The target is a bacterial DUF4314 domain-containing protein.

Target sequence: MKYPNKDYIEHLRRKYPPGTRLQLGCMEDEFPVPPGSMGTVECIDDAGQIHMNWDCGRSLALIPGVDSFSRLPVPKEKDGDAR

Starting minibinder sequence: NSPEEREQAKVVRKKIEEKLEIIRKYAKSEESKRLVEELMRLFEEKKYLLSLQDLQYIFRLPLIVVKIIEENGKVPQEVINIVMRQAIRVVKAV

Predicted complex (target, then binder):
């Protein structure tokens, strides 16, 4: 996995700006957010954690390279064929 | 709060302590050693005041460092510093 440094954190902030929608695959935790949960990026901290507002009401952060997740498509009229 | 949550918190606290002991072995610079020791002291002092959610958040911070160690057999001291400072910030806020 990549490790936190100024360039990597800036990269994460560009890739996952506040408002980005993510879907969880799985996370390494004793009491995880349920797999498949969706949420919205709040911010990226200096350690490279993605702070989340999960739709289920949880706020547990994501770690790229440890947790699996994917970006959800941005809804637009042009993208209606993807539903 | 509940007996189940208290038992779950015991598990997470122990896992945090295990990860911090691993990181201590890889802290070579004076700043890294200082930060690891500071976090260990703060965690020992406040670990029973932390909610289960805070404990889970704190557990995930050392995990970043341990995953790098597992992948590379080493870790930059700056990475330890960055992660320990974030964890100290969280523990101090309690």
């Amino acid at each position: 996995m990549k490790y936190p440094n100024k360039d990597y954190i800036e990269h994460l902030r560009r890739k996952y700006p506040p408002g980005t929608r993510l879907q969880l695959g799985c996370m390494e935790d004793e009491f995880p957010v349920p797999p498949g949960s969706m949420g919205t990026v709040e911010c990226i901290d200096d350690a490279g954690q993605i702070h989340m507002n999960w739709d289920c009401g949880r706020s547990l952060a994501l770690i790229p390279g440890v947790d699996s997740f994917s970006r959800l498509p941005v809804p637009k009229e042009k993208d209606g064929d993807a539903r | 709060n509940s007996p189940e949550e208290r038992e779950q918190a015991k598990v997470v606290r122990k896992k945090i302590e295990e990860k911090l002991e691993i990181i201590r072995k890889y802290a070579k610079s004076e700043e890294s050693k200082r930060l690891v020791e500071e976090l260990m002291r703060l965690f020992e002092e406040k670990k029973y005041l932390l909610s289960l959610q805070d404990l889970q958040y704190i557990f995930r911070l050392p995990l970043i460092v341990v995953k790098i160690i597992e992948e590379n057999g080493k870790v930059p001291q700056e990475v330890i510093n960055i992660v320990m400072r974030q964890a100290i910030r969280v523990v101090k806020a309690v």

All structures and binding effects here are computed, and only experiments could confirm them.

## Round 1: Gln8Met and Arg60Tyr

Together, Gln8Met in binder helix 1 and Arg60Tyr in helix 3 are predicted to be damaging. Originally, Gln8 rests on target Phe31, while Arg60 forms salt bridges with target Asp29 and Asp67 and hydrogen bonds to the target backbone. The variant cannot be placed reliably, so its contacts are unknown. Removing a positive charge from an acidic site is a plausible cause. The starting sequence remains the working design.

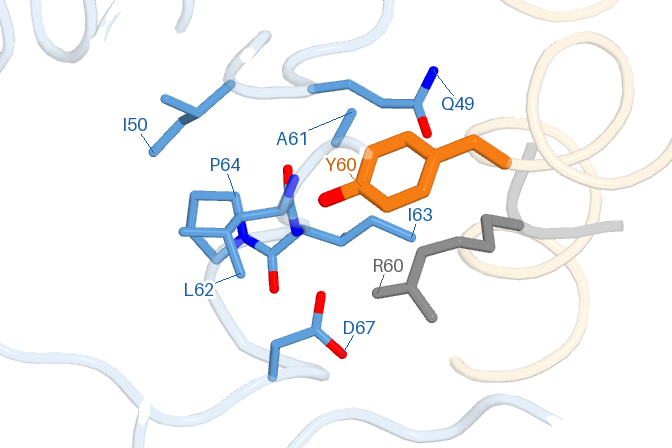
Arg60Tyr overlaid on the starting pose near target Ala61, Ile63 and Asp67, with the old side chain gray, the new one orange and target residues blue. In every panel, a dashed line is a polar contact in that particular model; the text goes by what most predictions agree on, which may be fewer bonds.

## Round 2: Val12Ile and Ile82Glu

Predicted binding is weaker with Val12Ile in helix 1 and Ile82Glu in helix 4, and neither is kept. Binder Val12 and Ile82 make nonpolar contacts with target Phe31 and Pro4, respectively. No dependable complex emerges for the variant. Placing a carboxylate against proline may be costly, but the swaps are not tested separately.

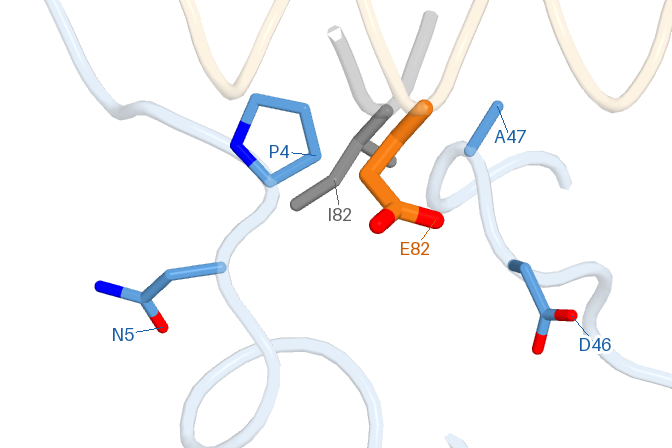
Ile82Glu beside target Pro4, Asn5, Asp46 and Ala47.

## Round 3: Tyr57Phe and Leu63Ile

The helix 3 swaps Tyr57Phe and Leu63Ile are predicted to be tolerated, with no gain to carry forward. Lacking the hydroxyl, binder Phe57 loses the hydrogen bonds to target Asp45 and His51 but still lies against Gln49 and His51. At binder position 63, a marginal contact becomes packing against target Ile63 and Val66. Either the changes offset each other or both matter little.

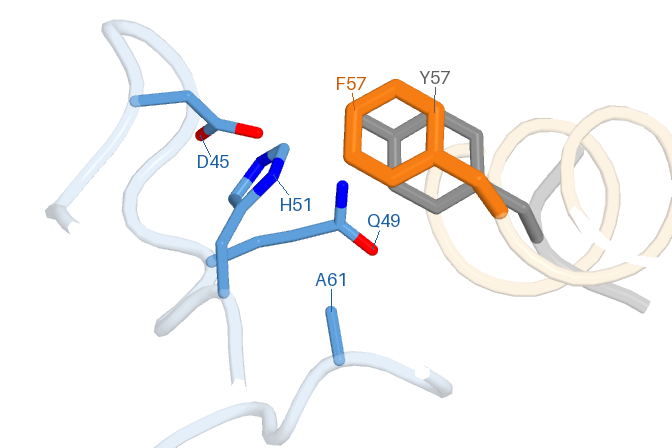
Tyr57Phe among target Asp45, Gln49, His51 and Ala61.

## Round 4: Tyr57Gln and Leu63Arg

With Tyr57Gln and Leu63Arg, predicted affinity is about the same, and the working design stands. Binder Gln57 trades the tyrosine's contacts for a hydrogen bond to the backbone of target Ala61, while binder Arg63 gains a salt bridge with target Glu28. New polar contacts may compensate for the missing ring.

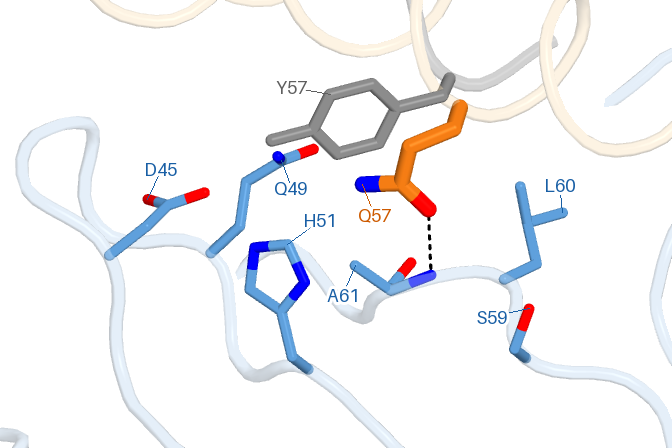
Tyr57Gln with target Asp45, His51, Leu60 and Ala61.

## Round 5: Val83Phe

Val83Phe, in helix 4, is expected to reduce affinity and is set aside. The binder's valine only grazes target Pro4 and Ala47, and the model gives no trustworthy placement with phenylalanine. A light contact need not imply spare room, and the ring may be too bulky here.

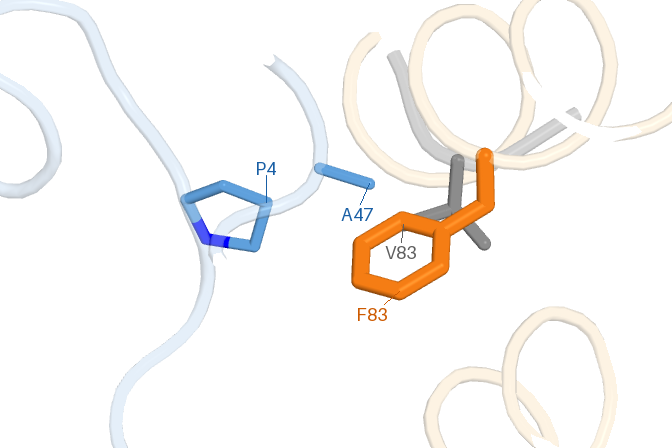
Val83Phe next to target Pro4 and Ala47.

## Round 6: Gln8Lys

The predicted effect of Gln8Lys is neutral, so glutamine stays. Both side chains lean on target Phe31 from helix 1. Each has methylene groups that can lie against a ring, which may explain why the added charge makes little difference.

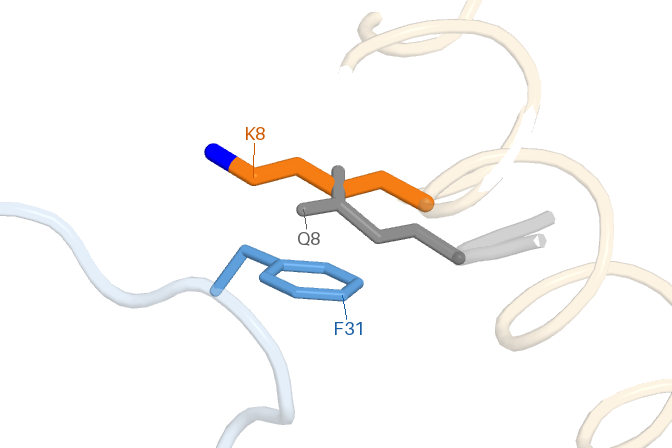
Gln8Lys beside target Phe31.

## Round 7: Lys67Arg

Lys67Arg, in helix 3, leaves predicted binding essentially unchanged and is not adopted. Arginine reproduces both the lysine's salt bridge with target Glu28 and its packing against target Val66. Either long, positively charged side chain seems to serve.

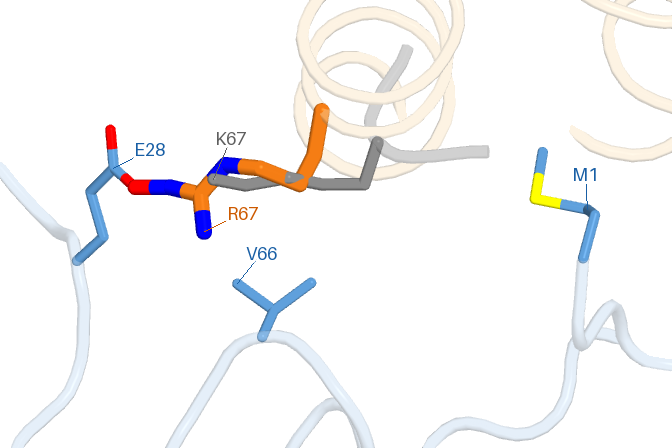
Lys67Arg with target Met1, Glu28 and Val66.

## Round 8: Gln56His

Gln56His, also in helix 3, is predicted to be tolerated without benefit. Histidine keeps the glutamine's contact with target Leu60 and adds target Phe31. Elsewhere, binder Ile82 reaches target Ala47, while binder Glu71 stops packing against target Met1. The exchange appears even, and the working design is unchanged.

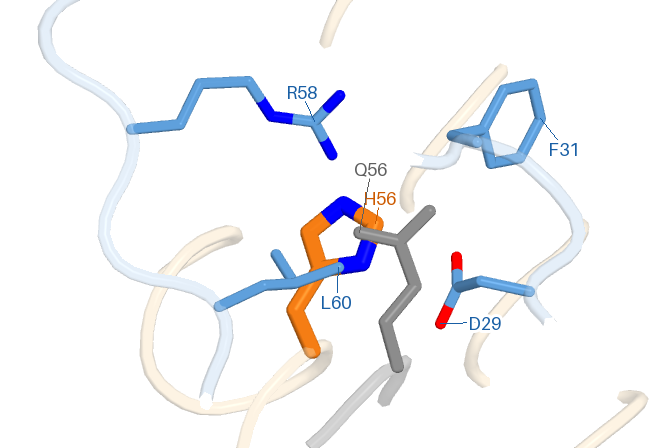
Gln56His near target Asp29, Phe31, Arg58 and Leu60.

## Round 9: Leu63Tyr and Ile64Trp

When Leu63Tyr and Ile64Trp are combined in helix 3, predicted affinity increases greatly, and both enter the working design. Binder Leu63 hardly reaches the target, whereas Tyr63 hydrogen bonds to target Glu28 and packs against target Ile63. Binder Trp64 keeps the isoleucine's contacts with target Pro4 and Ile63, gives up Ala47, and spreads onto Gly48, Gln49 and Pro64.

Broad aromatic rings plausibly suit this surface, since prolines stack well against them and glycine lets them approach the backbone. Credit belongs to the pair, as neither swap is made alone.

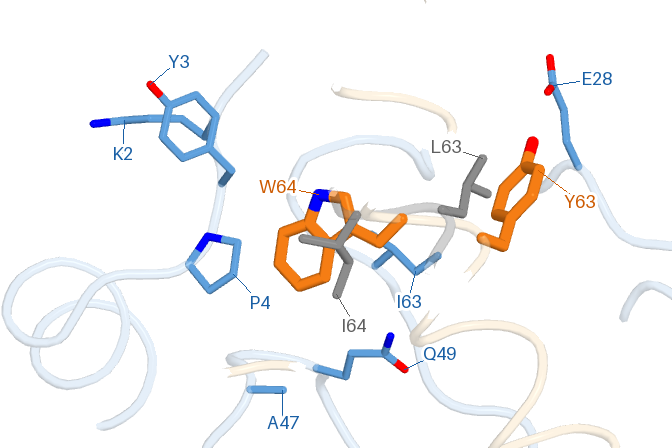
Leu63Tyr and Ile64Trp with target Pro4, Glu28, Ala47, Gln49 and Ile63.

## Round 10: Ile68Trp and Val83Asn

Ile68Trp in helix 3 and Val83Asn in helix 4 are predicted to be severely damaging together, and both are dropped. Binder Ile68 normally sits against target Met1 and Tyr3, with binder Val83 at the fringe of target Pro4 and Ala47. The variant's binding geometry is uncertain. Tryptophan may crowd the target's N-terminus, or asparagine may be too polar for its surroundings.

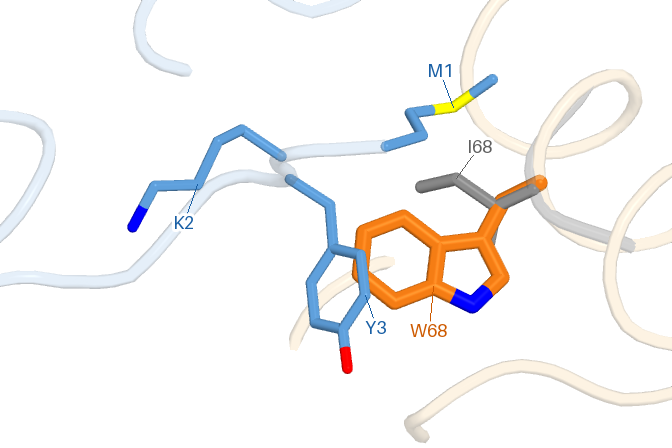
Ile68Trp overlaid on the working design's pose, near target Met1, Lys2 and Tyr3.

## Round 11: Arg60Lys and Lys67Thr

Arg60Lys with Lys67Thr makes predicted binding much weaker, so the working design stands. Binder Lys60 retains the salt bridge to target Asp67, but loses the one to Asp29 and the hydrogen bonds to the target backbone at Glu28 and Ala61. Binder Thr67 still touches target Met1 but cannot form a salt bridge with Glu28.

Arginine's guanidinium group donates hydrogen bonds across a wider span than lysine's amine, so charge alone may not suffice at position 60. The charge lost at position 67 could also contribute.

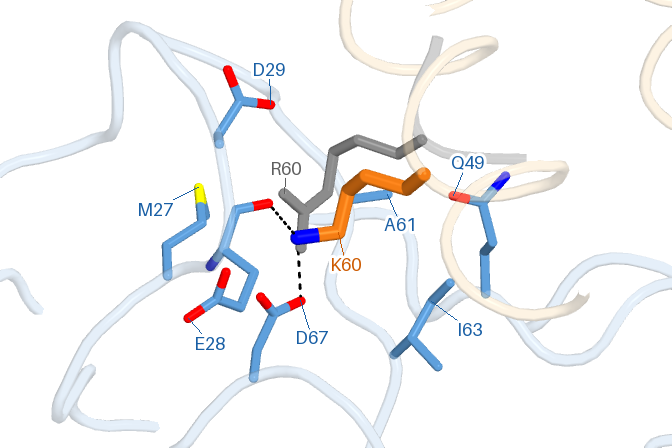
Arg60Lys among target Glu28, Asp29, Ala61, Ile63 and Asp67.

## Round 12: Tyr57Leu and Tyr63Gly

The predicted effect of Tyr57Leu and Tyr63Gly is strongly negative, and both tyrosines stay. Binder Leu57 keeps target Ala61 but loses Asp45 and His51. Binder Gly63 has no side chain to reach target Glu28 or Ile63, and its neighbor Trp64 loses part of its packing. Because earlier variants tolerate replacing Tyr57, suspicion falls more on the glycine, which can also destabilize a helix.

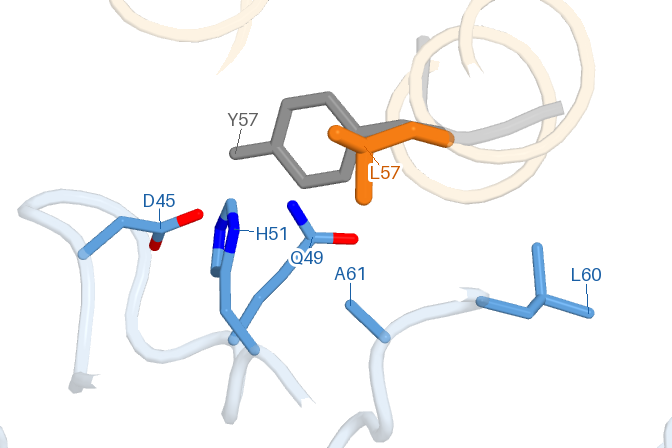
Tyr57Leu near target Asp45, Gln49, His51 and Ala61.

## Round 13: Asn1Gly

Asn1Gly has no appreciable effect on predicted affinity and is not retained. Neither residue makes a lasting target contact from the binder's N-terminal loop, so there is apparently little to gain or lose.

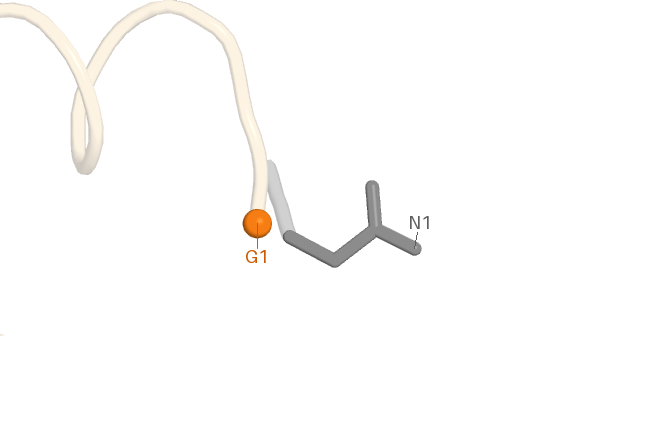
Asn1Gly, with no target residue close enough to draw.

## Round 14: Phe59Asn

Phe59Asn, in helix 3, is expected to enhance affinity substantially and joins the working design. The phenylalanine only brushes target Asp29, whereas asparagine hydrogen bonds to target Glu30. Binder Trp64 also gains a hydrogen bond to the backbone of target Lys2 and packing against Tyr8, while leaving Gln49.

Here the gain belongs to a single swap. A small amide probably suits this acidic loop better than a nonpolar ring, though some benefit may come indirectly through the tryptophan's altered fit.

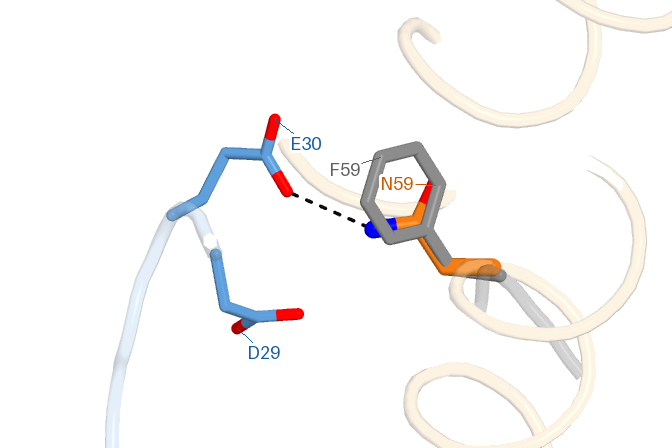
Phe59Asn beside target Asp29 and Glu30.

## Round 15: Gln8Glu and Gln86Asn

Predicted affinity decreases sharply with Gln8Glu in helix 1 and Gln86Asn in helix 4, and neither is kept. Binder Glu8 still rests on target Phe31. The shorter Asn86 keeps target Ala47 but shifts from Asp45 to Asp46. Contacts from binder Asn72 to target Tyr3 and from binder Ile82 to target Pro4 disappear. The cause could be negative charge near the target's acidic loop, poorer seating of helix 4, or both.

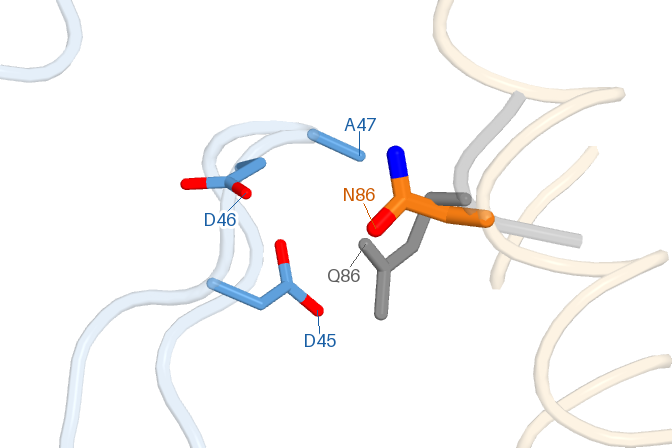
Gln86Asn with target Asp45, Asp46 and Ala47.

## Round 16: Lys15Arg and Val83Trp

Pairing Lys15Arg in helix 1 with Val83Trp is predicted to be highly damaging, so the working design is unchanged. Binder Arg15 turns a packing contact with target Glu30 into a salt bridge, and binder Trp83 settles against target Ala47. However, binder Val11 loses target Phe31, and binder Tyr63 loses target Ile63. Taken with round 5, this suggests that bulk at position 83 disturbs the wider fit, although the arginine may share the blame.

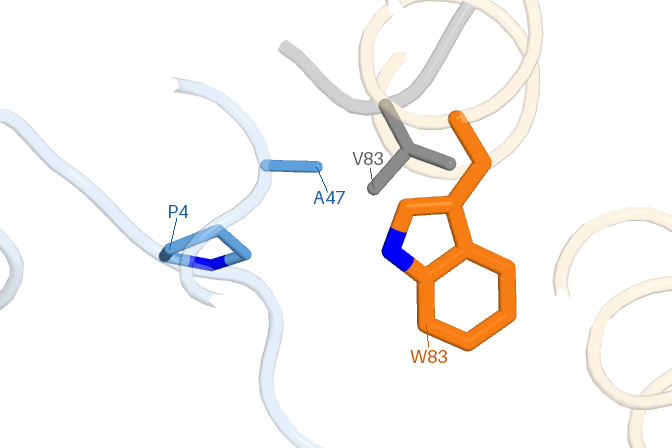
Val83Trp next to target Pro4 and Ala47.

## Round 17: Tyr57Glu and Asn59Lys

With Tyr57Glu and Asn59Lys, predicted binding is far weaker, and the pair is discarded. Binder Lys59 replaces a hydrogen bond with salt bridges to target Asp29 and Glu30, but binder Tyr63 loses its hold on target Glu28. Binder Glu57 forfeits the tyrosine's hydrogen bonds and scarcely reaches target His51 and Leu60, perhaps because target Asp45 repels it. New salt bridges must be weighed against the contacts lost around them.

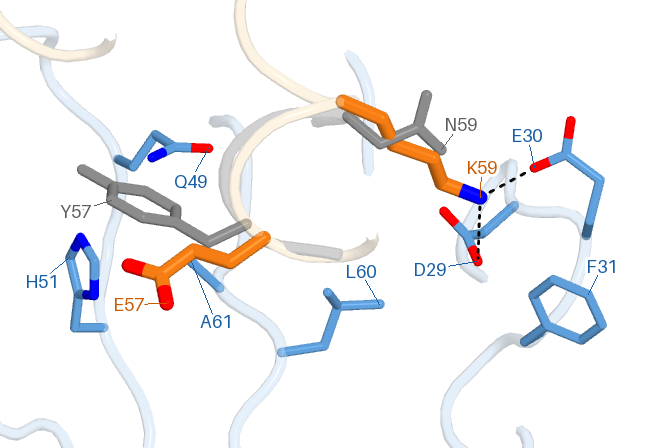
Tyr57Glu and Asn59Lys with target Asp29, Glu30, His51 and Leu60.

## Round 18: Tyr57Ser and Leu61Thr

Tyr57Ser and Leu61Thr, both in helix 3, are predicted to be tolerated but do not displace the working design. Binder Ser57 loses the tyrosine's contacts and only skims target Leu60. Binder Thr61 preserves the leucine's packing against target Gln49 and adds a hydrogen bond to it, which may make up the difference.

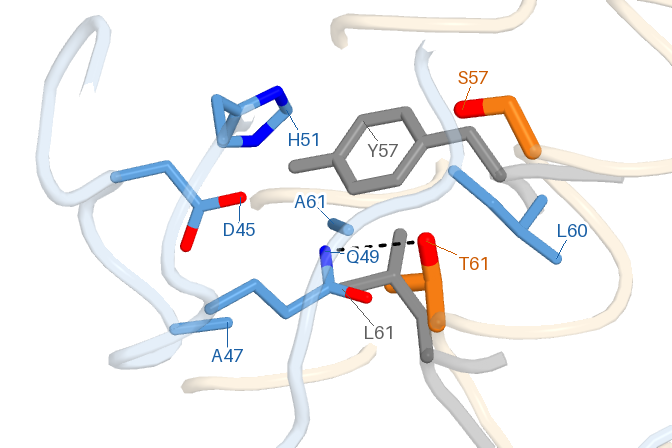
Tyr57Ser and Leu61Thr among target Asp45, Gln49, His51 and Leu60.

## Round 19: Leu61Ser and Glu71Met

Leu61Ser and Glu71Met, in helix 3, are expected to reduce affinity greatly and are not adopted. Binder Ser61 hydrogen bonds to target Gln49 but no longer packs against it. Target Met1 loses its contacts with binder positions 71 and 67. The backbone hydrogen bond from binder Arg60 to target Gln49 also goes, but round 18 tolerates that loss, so reduced packing is the likelier explanation.

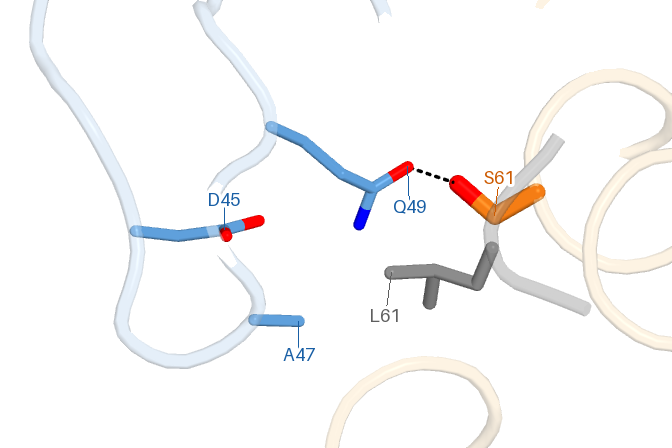
Leu61Ser near target Asp45, Ala47 and Gln49.

## What this target wants from a binder

The best design in the series carries Phe59Asn, Leu63Tyr and Ile64Trp. Its predicted binding is much stronger than that of the start, and its interface is modelled with confidence.

Final sequence: NSPEEREQAKVVRKKIEEKLEIIRKYAKSEESKRLVEELMRLFEEKKYLLSLQDLQYINRLPYWVVKIIEENGKVPQEVINIVMRQAIRVVKAV

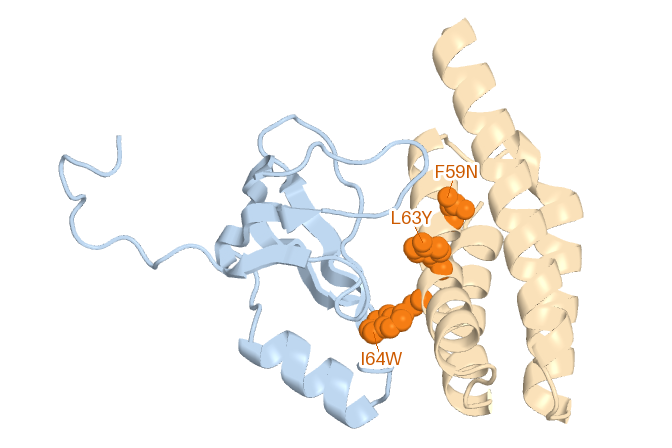
The whole final complex, with the target pale blue, the binder pale orange and the side chains that differ from the start as orange spheres.

The predictions favor an interface centered on binder helix 3, with aromatic side chains at positions 63 and 64. Tyr63 both packs against and hydrogen bonds to target Glu28, while Trp64 covers the target surface around Pro4, Gly48 and Pro64. Facing the target's acidic Glu28, Asp29 and Glu30, they favor hydrogen bond donors and well-placed positive charge: asparagine at binder position 59, arginine at 60, and lysine or arginine at 67.

Around this center, the favored designs preserve packing. Helix 1 rests on target Phe31, binder Ile68 and Glu71 cover target Met1, binder Ile82 meets target Pro4, and binder Gln86 lies against target Asp45 and Ala47. Leucine or threonine at binder position 61 maintains packing against target Gln49. Binder position 57 appears more flexible, accepting phenylalanine, glutamine or serine, though each is seen only alongside another swap.

The predictions disfavor large rings at binder position 83 and phenylalanine at 59. Less certainly, because the evidence comes from paired swaps, they argue against acidic residues at binder positions 8, 57 and 82, glycine at 63, tryptophan at 68, and replacing Arg60, even with lysine.